The chemical problem with this site on the HTH-type transcriptional repressor NicR is its mixed surface. Acidic and basic side chains sit close to small hydrophobic patches, so a binder has to cover nonpolar atoms while accommodating the charges around them.

Target sequence: MAQLGARPGFLIRRLHQIHVALFAEECGVFGITPVQYSIMCVAQARPGLDQSELTQEVGVDRATLANVLARLEKRALVRRERTTRDRRLKRVYLTETGAALLEEMAEPARRAHARTIAALTGGDRDAFLDALTRLVIAGNEYGRAPMRIG

Starting binder, 75 residues: GLSKEEQRKANFKIFLRVFGKLLKLLIKLITMLATGSAKSEEEIEETKERIPRVIKEMKIMTKDYIETLIEDLKQ

All the structures here were predicted, and the binding outcomes were computed from those interfaces, not measured.

The starting minibinder faced NicR with two helices. Helix 1 lay against the target's Thr97, Leu101 and Glu104, while helix 2 met the target's Ala76 and the stretch from Thr95 to Thr97. Each swap was made on the best design so far and compared with it.

## Asp64 to tyrosine

D64Y was predicted to be favorable for binding. On binder helix 2, Asp64 had only grazed the target's Lys74, whereas tyrosine packed against both Lys74 and Arg75. An aromatic ring can lie along the long stems of basic side chains, which may explain the gain. Other contacts changed too: the binder's Lys13 gained a salt bridge to NicR's Glu104, and its Arg53 lost one to Glu96. The swap was kept.

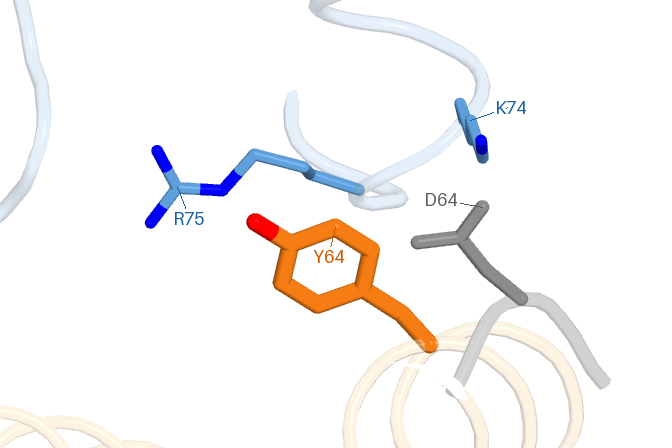
D64Y beside the target's Lys74 and Arg75, with the old side chain in gray, the new one in orange and target residues in blue. These views use one predicted model apiece and draw its polar contacts as dashes; the description keeps to bonds found in a majority of the models.

## Arg17 to phenylalanine

R17F was expected to weaken binding. Arg17, on binder helix 1, had packed against the target's Glu103 and Glu104 and formed salt bridges with them. Phenylalanine rested on the target's Ala100 instead, and a little nonpolar contact apparently could not make up for the lost charge pairing. Arg17 stayed.

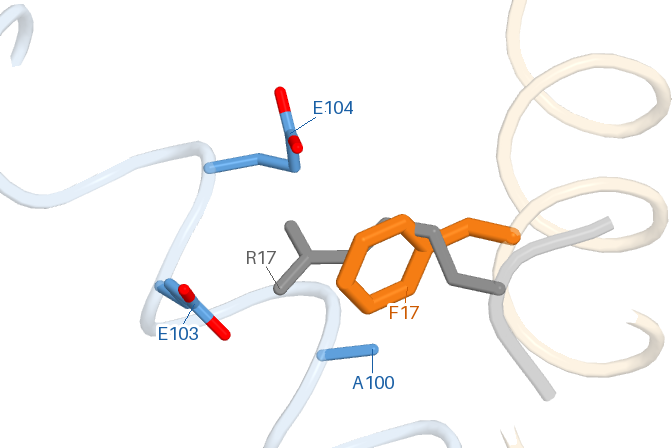
R17F with the target's Ala100, Glu103 and Glu104.

## Lys21 to leucine

K21L came out as probably indistinguishable from the best design so far. Both lysine and leucine packed against the target's Glu96 from helix 1, suggesting that in this pose the hydrocarbon part of the side chain was enough. The swap was not adopted.

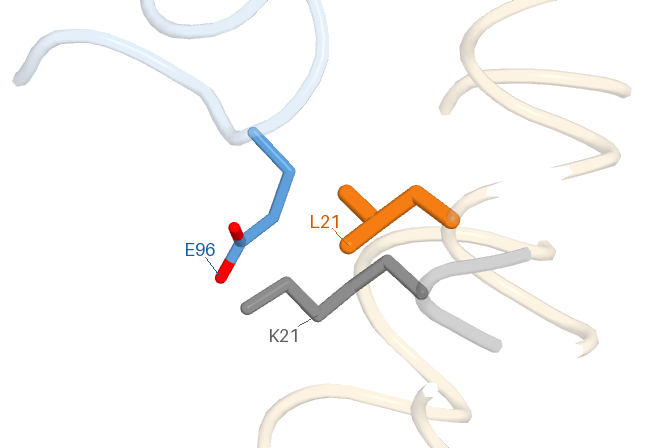
K21L next to the target's Glu96.

## Arg50 to glutamate

R50E was unfavorable in the prediction. Arg50, on binder helix 2, had formed a salt bridge with the target's Glu96. Glutamate put a negative charge near that same carboxylate, presumably turning attraction into repulsion, and arginine was retained.

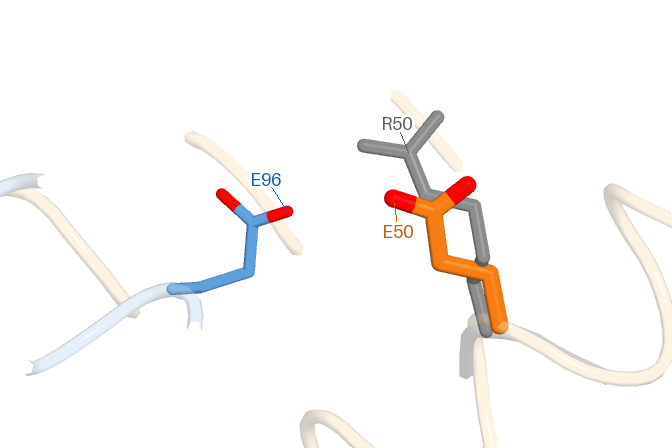
R50E and the target's Glu96.

## Glu6 to lysine

E6K was expected to leave binding as it was. Either side chain, early in helix 1, only brushed the target's Val29, so reversing the charge probably had little to act on. The binder's Leu2 lost its packing on NicR's Gly28 and Val29 at no evident cost. Glu6 stayed.

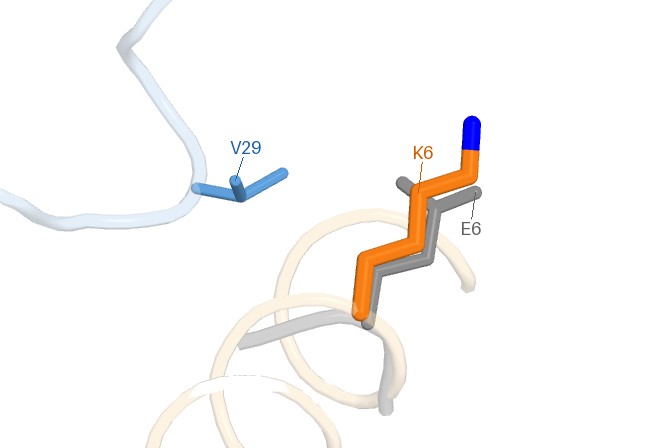
E6K near the target's Val29.

## Val54 to tyrosine

V54Y was modelled as probably binding more loosely than the best design so far. Val54, on helix 2, had made only slight contact with the target's Glu96, while tyrosine packed against it and added a hydrogen bond. Those contacts do not explain the loss, though a bulky ring might crowd the glutamate or strip water from it. The swap was dropped.

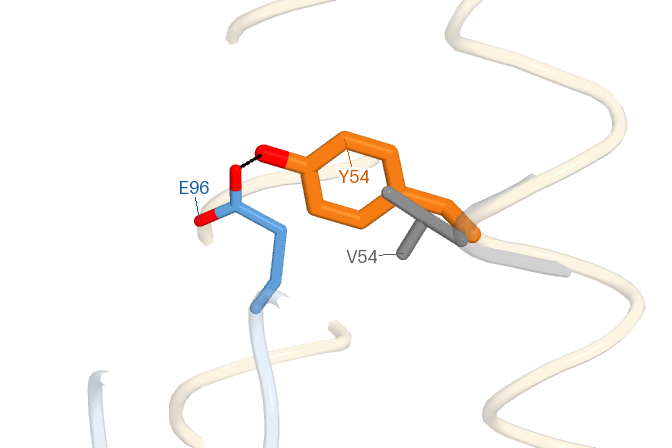
V54Y beside the target's Glu96.

## Glu57 to tyrosine

E57Y was predicted to be strongly unfavorable. From helix 2, Glu57 had packed on the target's Thr95 and Glu96, and hydrogen-bonded to the backbone of Glu96 and Thr97 and to the Thr97 side chain. That resembles helix capping, in which a carboxylate accepts hydrogen bonds from exposed NH groups at the start of a helix. A tyrosine ring is unlikely to reproduce it, and the variant could not be placed reliably on NicR. Glu57 stayed.

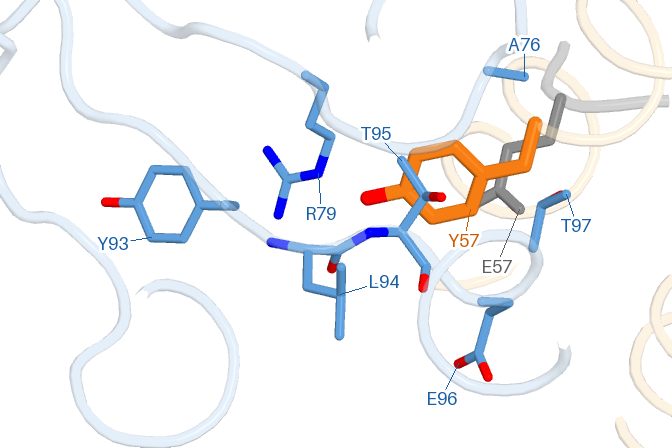
E57Y laid onto the earlier design's pose, with target residues including Ala76, Thr95, Glu96 and Thr97.

## Asn11 to glutamine

N11Q was expected to improve binding. Asn11, on helix 1, had been just within reach of the target's Arg75, and glutamine made no consistent target contact, though the binder's Arg17 gained packing on NicR's Ala100. The benefit may have been indirect, since glutamine suits a helix better than asparagine. It was carried forward alongside D64Y.

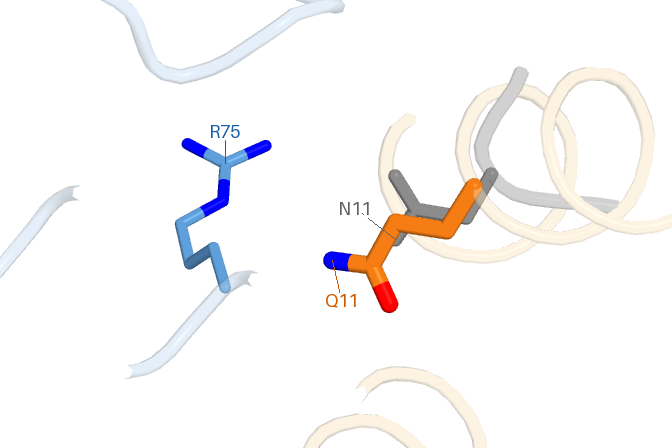
N11Q with the target's Arg75.

## Gln7 to leucine

Q7L was flagged as probably far looser than the best design so far. Glutamine and leucine both packed on the target's Val29 from helix 1, and the binder's Val54 even gained contact with NicR's Glu96. The contacts offer no explanation for so large a drop. Gln7 was retained.

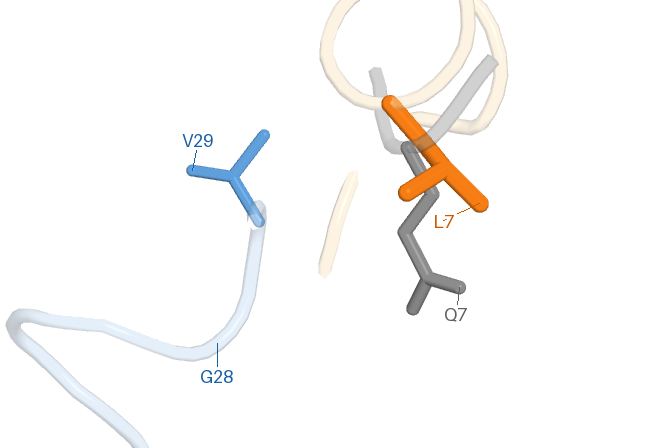
Q7L by the target's Gly28 and Val29.

## Val54 to isoleucine

V54I had no clear effect on predicted binding. The extra carbon turned a glancing contact with the target's Glu96 into packing, and the binder's Lys21 gained a salt bridge to that glutamate. As with tyrosine, more contact from this position brought no benefit, although the smaller increase in size was tolerated. Val54 stayed.

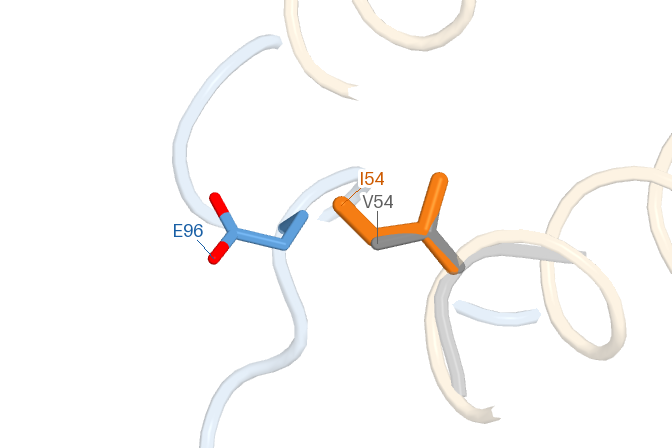
V54I against the target's Glu96.

## Glu57 to lysine

E57K was expected to weaken binding severely, and no trustworthy pose emerged. Lysine donates hydrogen bonds, so it could hardly replace a carboxylate accepting them from the target's Glu96 and Thr97 backbone. Its positive charge would also be a poor match for the start of a helix. The swap was discarded.

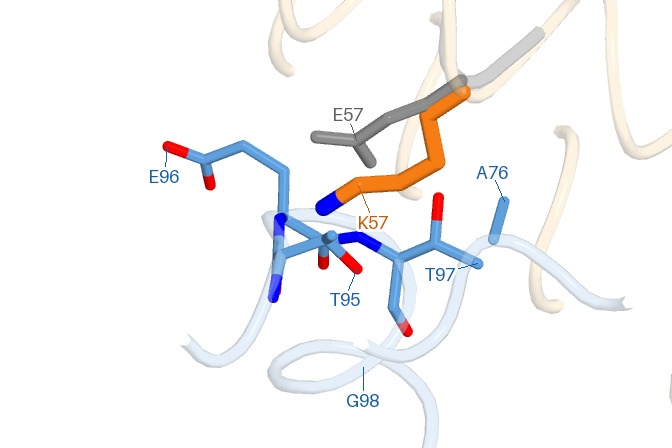
E57K laid onto the earlier design's pose, near the target's Thr95, Glu96 and Thr97.

## Glu57 to aspartate

E57D came out as probably much looser than the best design so far. Aspartate kept the charge and still packed on the target's Thr95, but the hydrogen bonds to Glu96 and Thr97 vanished. The binder's Ile14 and Arg17 also lost contacts with NicR's Ala100. Being one methylene shorter, aspartate apparently could not reach the donors, and it was not kept.

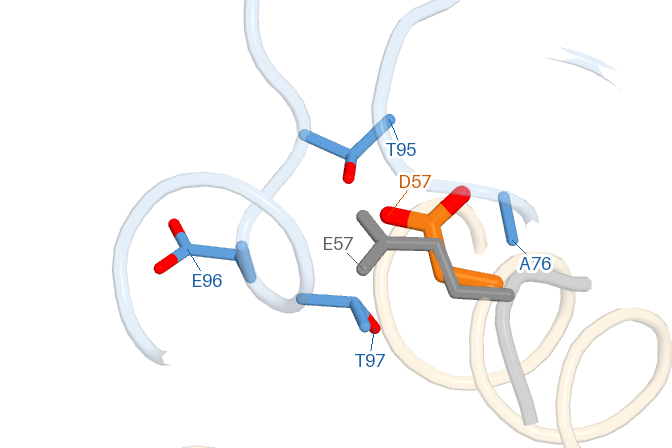
E57D with the target's Ala76, Thr95, Glu96 and Thr97.

## Glu57 to glutamine

E57Q was highly unfavorable in the prediction, leaving the binder without a dependable placement. Glutamine has glutamate's length, but it is neutral and trades an accepting oxygen for a donating NH2. Taken with the aspartate variant, this suggested that the target's Glu96 and Thr97 needed both the reach and the carboxylate. Glu57 remained.

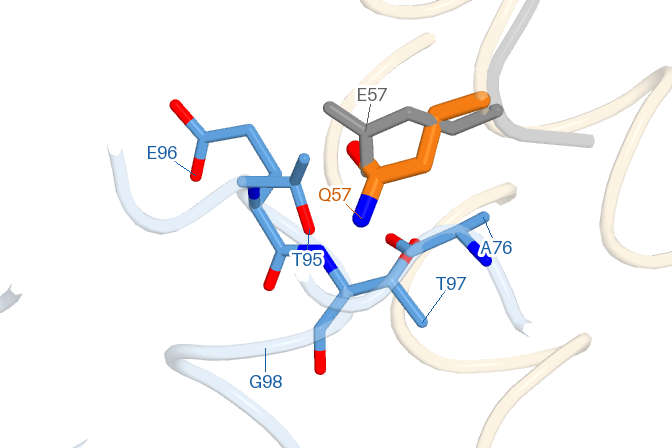
E57Q laid onto the earlier design's pose, beside the target's Thr95, Glu96 and Thr97.

## Met61 to threonine

M61T was expected to weaken binding. Met61, on helix 2, had packed on the target's Thr97, while threonine only skimmed Arg75, Ala76 and Thr97. The binder's Arg17 also lost its hold on NicR's Ala100. The short, polar side chain probably left space that methionine had filled, and the swap was dropped.

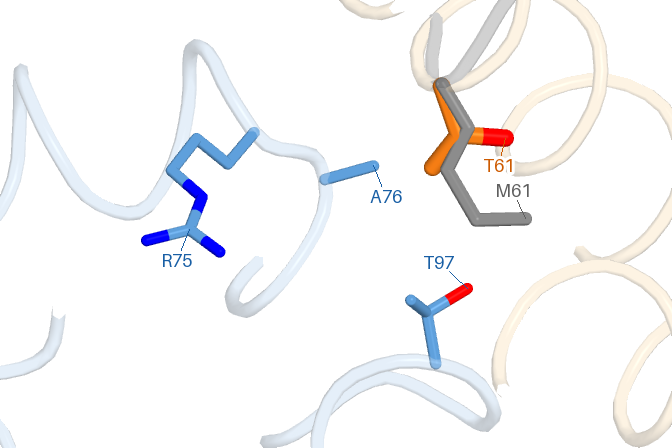
M61T among the target's Arg75, Ala76 and Thr97.

## Leu2 to isoleucine

L2I was modelled as probably no different from the best design so far. In the binder's N-terminal loop, both isomers packed on the target's Gly28 and Val29, so the branching pattern seemed to matter little. Leu2 stayed.

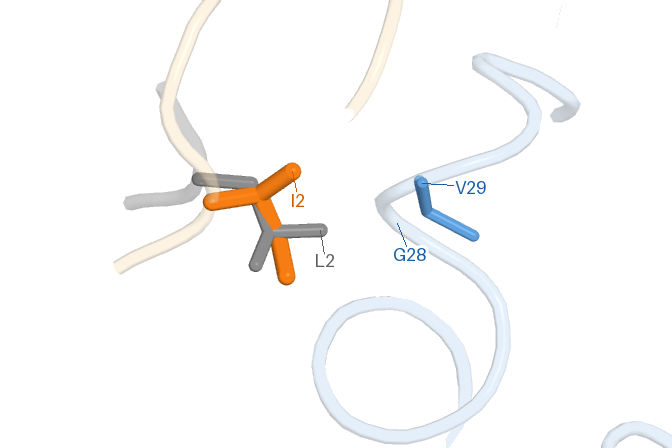
L2I next to the target's Gly28 and Val29.

## Met32 to glutamate

M32E was predicted to be favorable. Neither side chain at this helix 1 position contacted NicR consistently, but the binder's pose shifted. Its Gln11 and Ile14 now packed on the target's Val29 in place of Leu2 and Gln7, and Gln11 hydrogen-bonded to the Val29 backbone. The new seating may account for the gain, though the contacts do not show why a swap away from the interface produced it. M32E was carried forward.

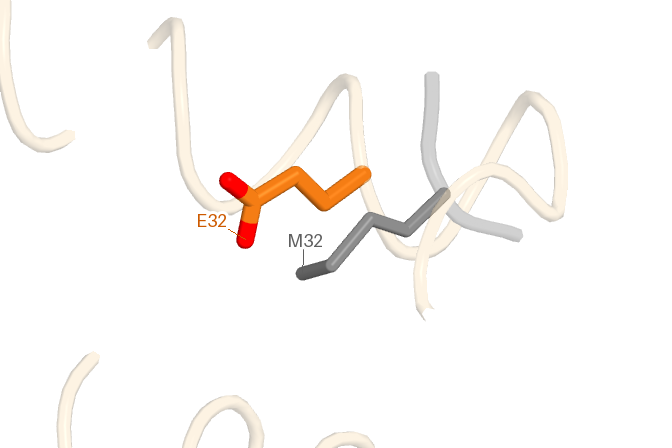
M32E with the old binder laid onto the new pose, and no target residue close enough to be drawn.

## Ile14 to valine

I14V was expected to leave binding essentially unchanged. Like isoleucine, valine packed on the target's Val29 and Phe30 from helix 1, so the smaller branched side chain seemed sufficient. The binder's Gln11 lost its hydrogen bond to the Val29 backbone without a clear penalty. Ile14 was retained.

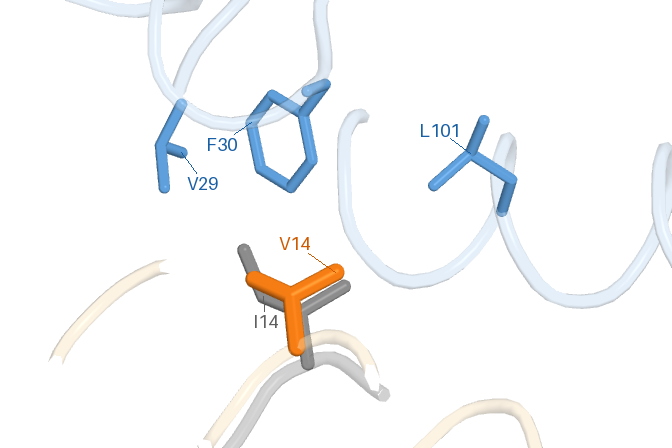
I14V with the target's Val29, Phe30 and Leu101.

## The overall best design

The best design carried N11Q/M32E/D64Y. It had a confidently modelled interface and was predicted to bind far better than the starting binder.

Final sequence: GLSKEEQRKAQFKIFLRVFGKLLKLLIKLITELATGSAKSEEEIEETKERIPRVIKEMKIMTKYYIETLIEDLKQ

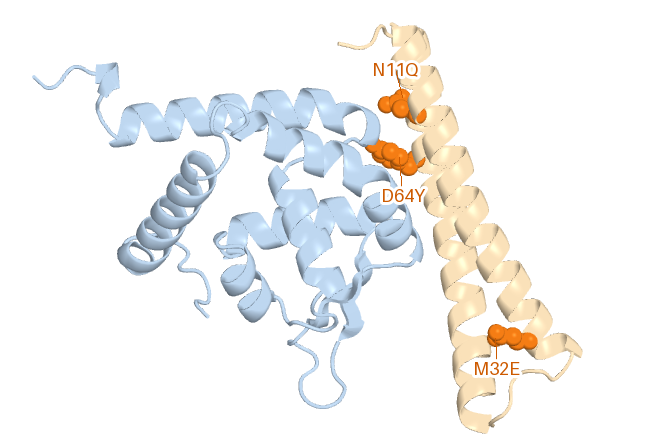
The whole final complex, with the target in pale blue, the binder in pale orange and side chains that differ from the start as orange spheres.

## What this target wants

Above all, the predictions favored glutamate at binder position 57, hydrogen-bonded to the target's Glu96 backbone and to Thr97. Along the same helix, they favored a long nonpolar side chain at 61 against NicR's Thr97 and tyrosine at 64 against its Arg75. Arginines at binder positions 17 and 50 paired with the target's Glu104 and Glu96, respectively.

In the final pose, branched hydrophobic side chains at binder positions 14, 18 and 22 covered the target's Val29, Phe30, Thr97, Ala100 and Leu101, though only 14 was varied. Glutamine at 11 and glutamate at 32 were also preferred, perhaps for indirect reasons. The binder's Lys21 ended up paired with NicR's Glu103 and Glu104, so its earlier tolerance of leucine may no longer hold.

The predictions argued against changing the length or charge of the binder's Glu57, putting an acid at 50, replacing Arg17 with phenylalanine, shortening Met61 to threonine or placing a bulky ring at 54. Leucine at 7 was also strongly disfavored, though that was tested only before the pose shifted.